Refining a nanobody against a MerR family regulator

The starting design is a nanobody (VHH) modelled against a helical surface of a MerR family transcriptional regulator from Lachnospiraceae, possibly a single domain of that protein. All structures here are predictions, and every effect on binding is computed from them rather than measured.

Target: MNRKNYLYSSGEFAKLTGVNKRTLHYYNEIGLFRPEIIGENGYHYYTCFQFTELELILTLRKIGLSIDEIKDYSSRPSDESFTEMMTKNKHPPA

Starting nanobody: DVQLQASGGGSVQAGGSLRLSCVASQNISDLDYMGWYRQVPGSQRERVALIADDDTYYAGSVEGRFTISRDNAKNSIYLQMNNLKPEDSAVYYCRAKDDGDYWGQGTQVTVSS

Computed backbone of the complex, before any changes:
Amino acid sequence: MNRKNYLYSSGEFAKLTGVNKRTLHYYNEIGLFRPEIIGENGYHYYTCFQFTELELILTLRKIGLSIDEIKDYSSRPSDESFTEMMTKNKHPPA
Amino acid sequence: DVQLQASGGGSVQAGGSLRLSCVASQNISDLDYMGWYRQVPGSQRERVALIADDDTYYAGSVEGRFTISRDNAKNSIYLQMNNLKPEDSAVYYCRAKDDGDYWGQGTQVTVSS
């Protein structure tokens, strides 16, 4: 695995995840799913650690959760669920 | 290169309604998203409502009172604003986004108590 190539433009991330680039731009604007990294050139990049997050968001949308409900879920787990996630499942990038 | 013309602002009493319109100079079906933002002097513009394909987003302060819609045949989006409150008073701006970022002229909404 080559970790130094973990930065993806919105176009690259869209291609790898199978989502429309327009969806990524829209999710970024409304704060639902945003690129983690701002490069030295000022461009925004997604990381390899964001694939699972996007998959979860898309799944929650498919079962009918609203944007605000998904944002609230992410905020609420930052207390106890985030700690459990950090110790058991994965470490999201800071 | 997208030109946007917003209209429909005005003065109303609290509890009243207004409908804003925004007409684009080209086909809106190819845009990433469109929407309405508002600004009170001295503050940053805030997102009010966005529409992307069939998905809509509303700021919490307007959810349930405002409805965004689009009409591709007229290259237009609309903002139906019901149960208006004095804190809704602002200049409302239409925005369109693709690789470019396009803003319309503002339209003033004033809500009297």
């Amino acid at each position: 695995m080559n970790r130094k190539n973990y930065l993806y433009s919105s176009g690259e991330f869209a291609k790898l995840t199978g989502v429309n680039k327009r969806t990524l731009h829209y999710y970024n604007e409304i704060g639902l799913f945003r690129p983690e990294i701002i490069g030295e050139n000022g461009y925004h990049y997604y990381t390899c650690f964001q694939f699972t997050e996007l998959e979860l968001i898309l799944t929650l949308r498919k079962i009918g959760l609203s944007i605000d409900e998904i944002k609230d879920y992410s905020s609420r787990p930052s207390d106890e669920s985030f700690t459990e996630m950090m110790t058991k499942n994965k470490h999201p990038p800071a | 290169d997208v030109q946007l013309q917003a209209s429909g602002g005005g003065s109303v009493q609290a509890g009243g309604s207004l409908r804003l319109s925004c007409v684009a100079s080209q086909n809106i079906s190819d845009l990433d998203y469109m929407g309405w933002y508002r600004q009170v002097p001295g503050s940053q513009r805030e997102r009010v409502a966005l529409i992307a394909d069939d998905d809509t987003y509303y700021a919490g302060s307007v959810e349930g009172r405002f409805t965004i819609s689009r009409d591709n045949a007229k290259n237009s989006i609309y903002l139906q604003m019901n149960n208006l409150k004095p804190e809704d008073s602002a200049v409302y701006y239409c925005r369109a986004k693709d690789d470019g970022d396009y803003w319309g002229q503002g339209t003033q909404v004033t809500v009297s108590s």

Residues are numbered sequentially along each chain, not by an antibody scheme. The nanobody's CDR1 lies against target R22, H25, Y26 and E29, while CDR2 covers target Y26 and I30 and reaches R61 and I67. Target E29 also meets the binder's framework residues Y37 and R47 and its CDR3 residue R95. Each new design is made from the incumbent, the best design so far, and compared with it.

L50V shortens a CDR2 leucine that rests against target Y26 and E29. Predicted affinity is much higher, and this design becomes the incumbent. The valine keeps Y26 but touches I30 instead of E29, and binder Y57 gains a hydrogen bond to target K71. The smaller side chain probably lets CDR2 settle more closely onto this hydrophobic patch.

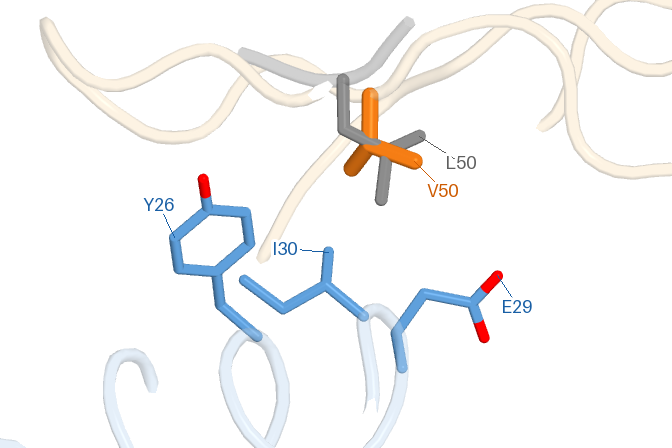
L50V beside target Y26, E29 and I30, with the old side chain gray, the new one orange and target residues blue. Each close-up shows one of several predicted models, with close polar atoms joined by dashes; the description keeps to bonds found in a majority of the models.

D30I replaces a CDR1 aspartate that only grazes target R22. The substitution is computed to be strongly unfavorable, and no reliable binding pose emerges. So slight a contact does not explain the result, though the aspartate may help shape the loop.

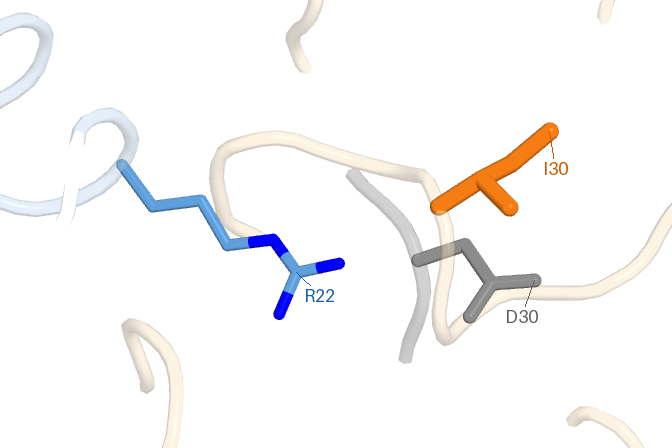
D30I next to target R22.

Y33R/A52M changes a CDR1 tyrosine that lies against target H25, Y26 and E29 and hydrogen-bonds to E29, along with a CDR2 alanine touching Y26. The modelled interface deteriorates sharply, leaving the nanobody's placement uncertain. Losing the ring or crowding Y26 with methionine could each be responsible.

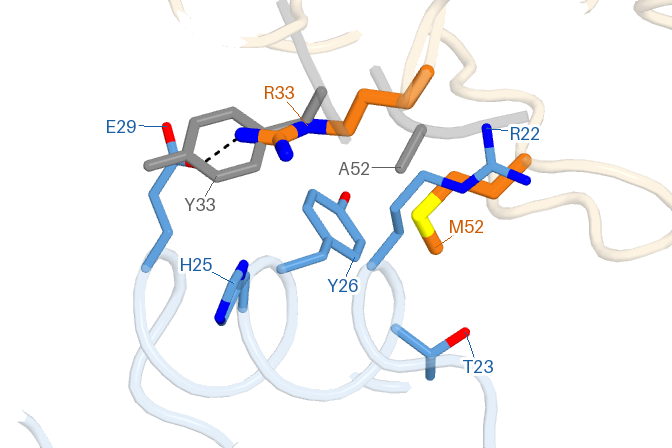
Y33R/A52M with target R22, T23, H25, Y26 and E29.

L31H/D32E/Y33R rewrites a stretch of CDR1. Here L31 brushes target R22, D32 contacts R22 and hydrogen-bonds to H25, and Y33 spans H25, Y26 and E29. The predicted effect is strongly negative, with no dependable pose. Arginine at 33 is shared with the previous design, which makes it a suspect, but it is never tested alone.

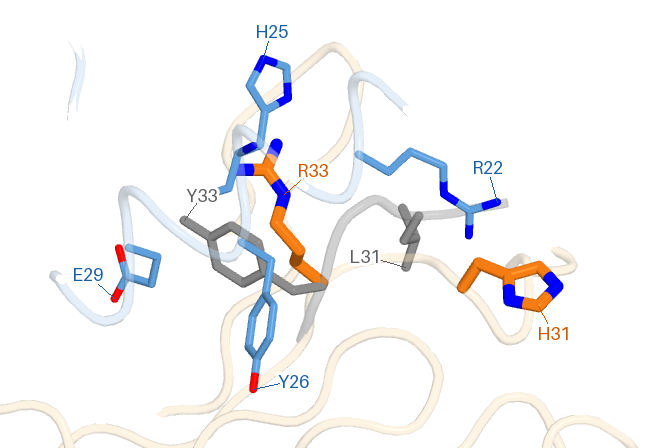
Y33R and L31H laid onto the incumbent's pose, near target R22, H25, Y26 and E29.

D32I changes only the aspartate that sits against target R22 and H25. It is predicted to be very damaging, and the complex cannot be modelled with confidence. Isoleucine cannot keep the hydrogen bond to H25, and its branched shape may fit poorly between these polar side chains.

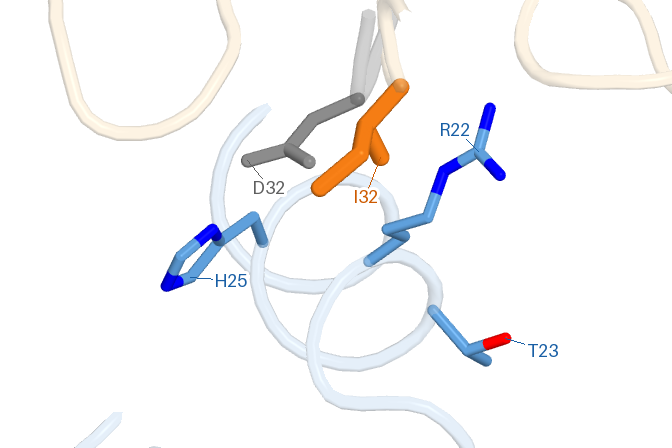
D32I laid onto the incumbent's pose, near target R22, T23 and H25.

L31S/R95K/D99H alters the leucine near target R22 and two CDR3 residues: R95, which forms a salt bridge with target E29, and D99, at the fringe of K21. Predicted affinity is far lower, and the binding mode is unresolved. Lysine keeps the charge but may lack the reach and hydrogen-bond geometry of arginine, although the other substitutions could equally be at fault.

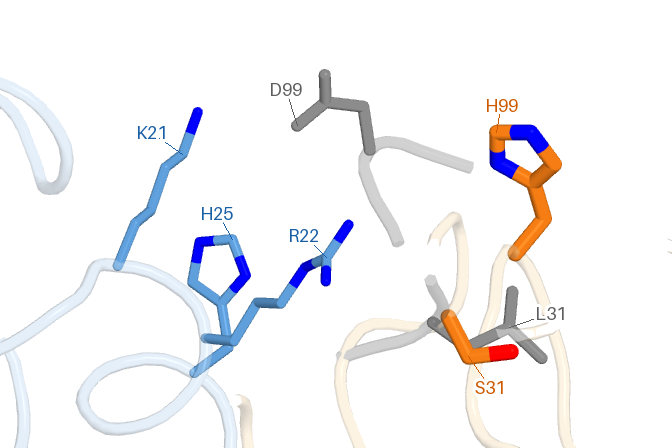
L31S and D99H with target K21, R22 and H25.

Y57L replaces a CDR2 tyrosine that leans on target I30 and I67 and, in the incumbent, hydrogen-bonds to D68 and K71. The modelled interface deteriorates badly, and no convincing pose remains. Tyrosine likely suits this spot because its ring covers hydrophobic residues while its hydroxyl reaches charged ones. Leucine offers only the hydrophobic part.

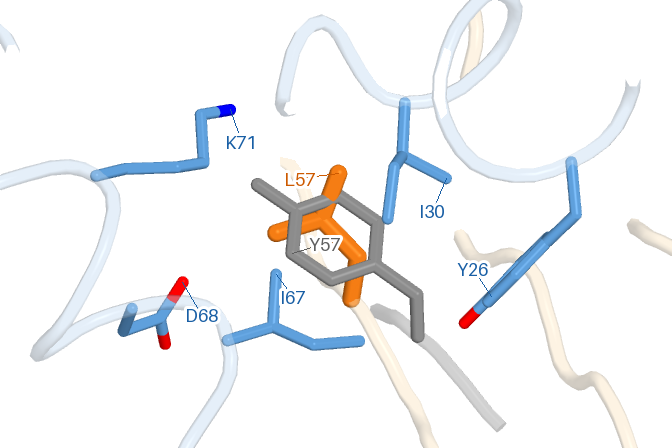
Y57L among target Y26, I30, I67, D68 and K71.

L31W/Y57R enlarges the residue skimming target R22 and puts arginine in place of the tyrosine at I30, I67, D68 and K71. The pair is computed to be highly unfavorable and yields no trustworthy complex. Arginine could in principle pair with D68, but it would bring positive charge near K71 and the isoleucines. The tryptophan's share is unknown.

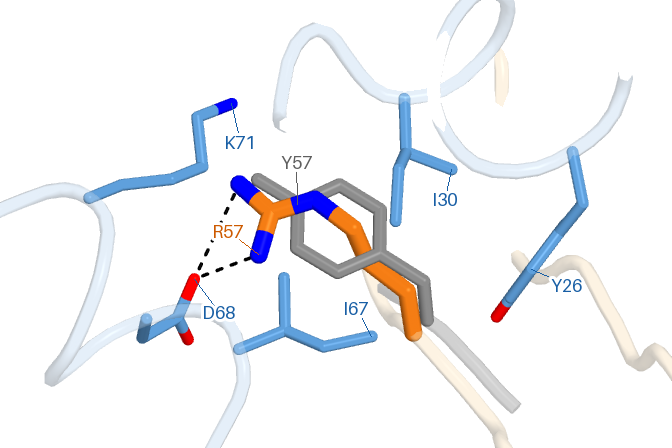
Y57R among target Y26, I30, I67, D68 and K71.

L31F/D53S changes the same lightly engaged leucine and a CDR2 aspartate. That aspartate paired with target R22 in the starting design but has no persistent contact in the incumbent. The predicted effect is positive, and both substitutions are carried forward. F31 still only grazes R22 and S53 stays clear of the target, so the contacts neither explain the gain nor show which substitution supplies it.

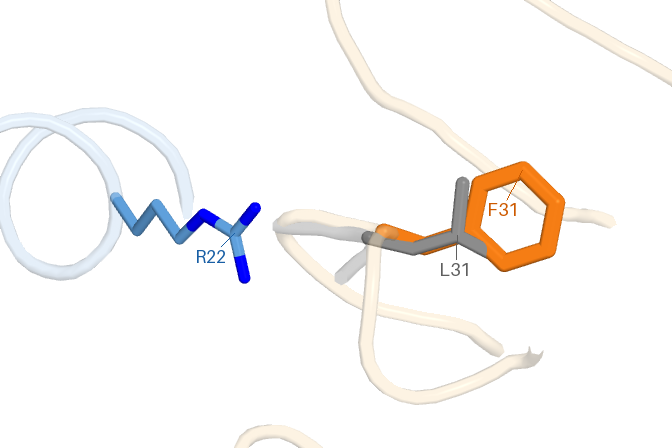
L31F next to target R22.

R95Y/D99W puts aromatics in CDR3, replacing the arginine paired with target E29 and the aspartate near K21. Predicted affinity falls steeply, and the pose becomes unreliable. Tyrosine cannot form the salt bridge, a plausible cause, though the bulky tryptophan may contribute.

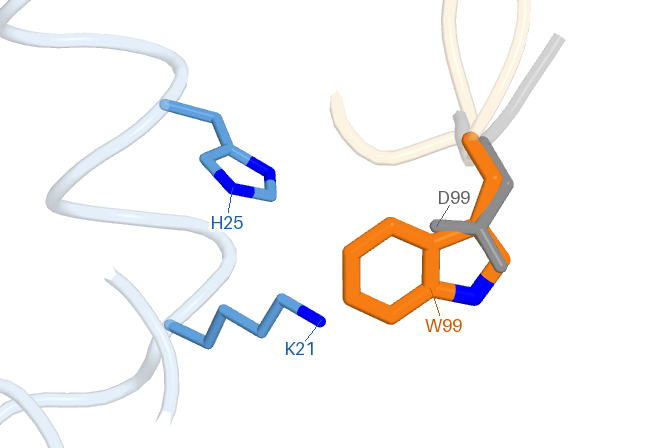
D99W laid onto the incumbent's pose, near target K21 and H25.

F31D/Y33S/V50I changes the phenylalanine beside target R22, the tyrosine across H25, Y26 and E29, and the valine on Y26 and I30. This combination is predicted to be severely damaging, with no well-defined complex. Serine would leave most of the ring's space empty and isoleucine may crowd the valine's niche, but the effects cannot be separated.

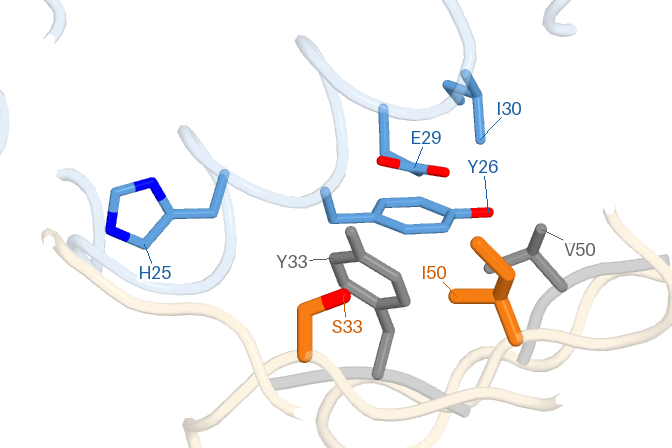
Y33S and V50I with target H25, Y26, E29 and I30.

V50L/D55N/R95Y restores leucine at target Y26 and I30, replaces the arginine paired with E29, and neutralizes CDR2 D55, which hydrogen-bonds to Y26 and forms a salt bridge with R61. The modelled interface deteriorates greatly, and the nanobody has no assured placement. Undoing the valine's benefit while giving up charge pairing at both E29 and R61 is the likely reason.

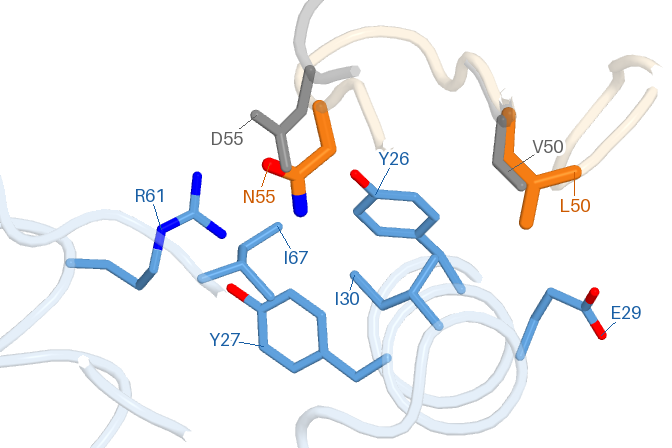
D55N and V50L laid onto the incumbent's pose, near target Y26, Y27, E29, I30, R61 and I67.

Y33F removes just the hydroxyl from the ring that contacts target H25, Y26 and E29. It is predicted to be tolerated, with essentially no change, so the incumbent stays. Phenylalanine touches the same residues without the hydrogen bond to E29, suggesting that the ring is what matters.

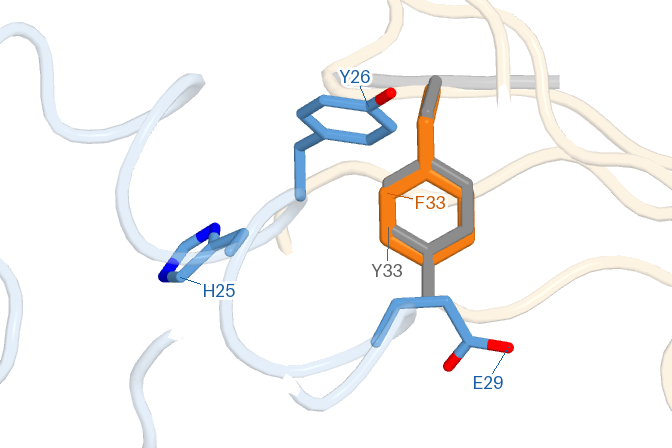
Y33F against target H25, Y26 and E29.

D32Y/Y33F/A52S combines that substitution with changes to the alanine on target Y26 and to D32, which now forms a salt bridge with R22 as well as its hydrogen bond to H25. Predicted affinity is higher, and this becomes the incumbent. Y32 lies along target K21, R22 and H25, while F33 and S52 keep their predecessors' packing partners. Binder D99 gains a salt bridge with K21, and a backbone hydrogen bond to R22 passes from D30 to F31. A broad ring against long basic side chains may repay the lost polar contacts, but D32Y is not isolated from its companions.

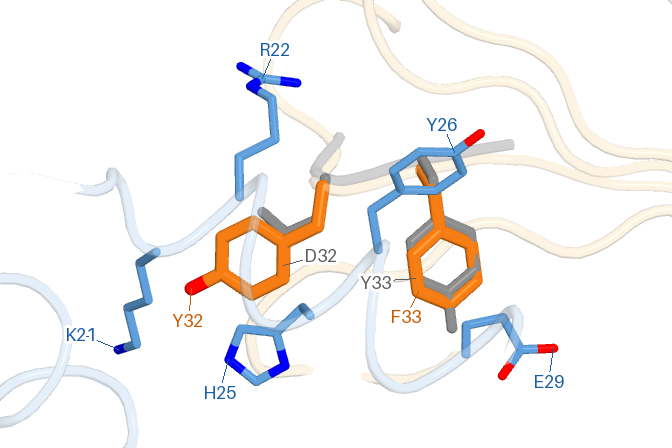
Y33F and D32Y with target K21, R22, H25, Y26 and E29.

D30Q swaps the aspartate at the edge of target R22 for a neutral polar residue. Predicted affinity is about the same, and the incumbent is retained. Glutamine makes no lasting target contact. Set beside D30I, this suggests that the position needs no negative charge but prefers a polar side chain to a branched hydrophobic one.

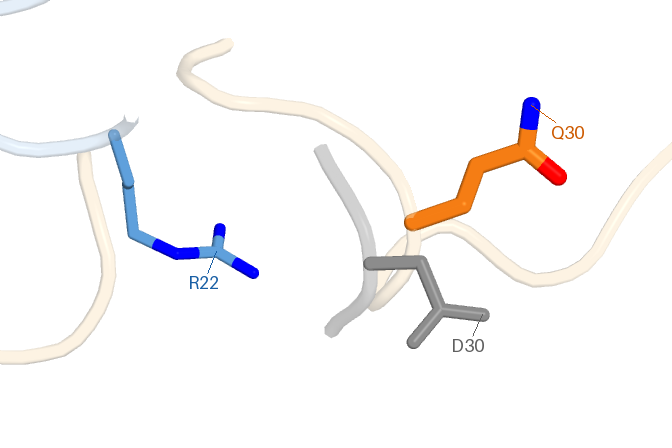
D30Q next to target R22.

F33L trades the ring on target H25, Y26 and E29 for an aliphatic side chain. The predicted effect is strongly negative. Leucine keeps Y26 and E29 but loses H25, and its neighbors rearrange. Binder Y32 leaves K21 and touches Y26, Y37 loses its hydrogen bond to E29, and R47 comes near the like-charged K71. Hydrophobicity alone seems insufficient, and a flat ring probably holds this region in register.

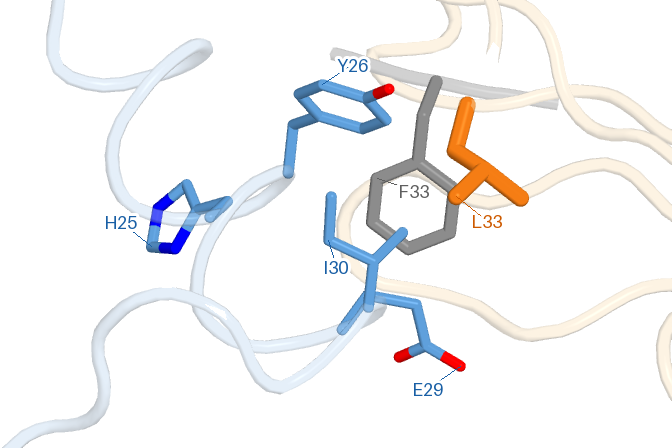
F33L with target H25, Y26, E29 and I30.

F31D/R95Y replaces the residue whose backbone hydrogen-bonds to target R22 and the arginine paired with E29. The design is computed to be much less favorable. D31 scarcely reaches R22, Y95 has no stable contact, and binder S29 and Y32 lose their hold on R22. New contacts from CDR3 K97 and D98 to target H25 apparently do not compensate. Either substitution could drive the loss.

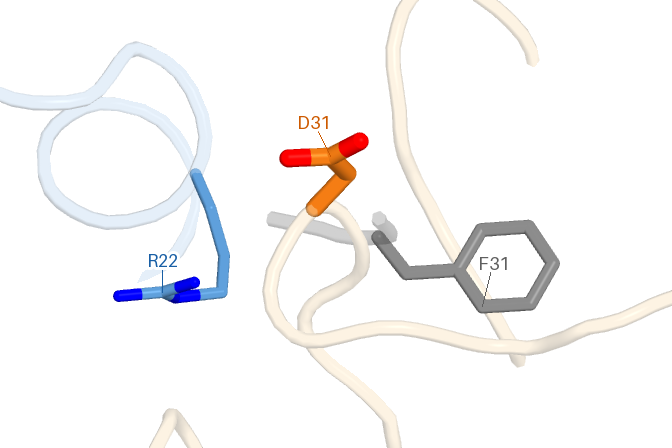
F31D near target R22, with the earlier binder laid onto the new pose.

The best design overall carries L31F/D32Y/Y33F/L50V/A52S/D53S. Its interface is modelled with confidence, and its predicted affinity is far higher than that of the starting design.

Final nanobody: DVQLQASGGGSVQAGGSLRLSCVASQNISDFYFMGWYRQVPGSQRERVAVISSDDTYYAGSVEGRFTISRDNAKNSIYLQMNNLKPEDSAVYYCRAKDDGDYWGQGTQVTVSS

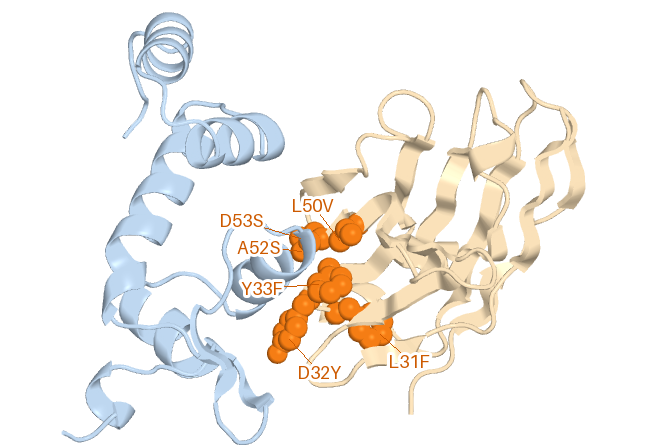
The final complex, with the target pale blue, the binder pale orange and side chains that differ from the start as orange spheres.

Against this target, the predictions favor an aromatic ring at binder position 33, spanning target H25, Y26 and E29, with or without a hydroxyl. They favor a compact valine at 50 against Y26 and I30, and tyrosine at 57 to cover I30 and I67 while hydrogen-bonding to D68 and K71. The best design also lays tyrosine 32 along K21, R22 and H25 and has phenylalanine at 31 and small residues at 52 and 53, though these choices are supported only in combination.

Around this core, the predictions favor keeping complementary partners: binder Y37, R47 and R95 at target E29, D55 at Y26 and R61, and CDR1 backbone hydrogen bonds to R22. Every design that replaces R95 fares much worse, although each carries other substitutions too. The clearest things to avoid, judging by the computed outcomes, are leucine in place of the rings at 33 and 57, and isoleucine at 30 or 32.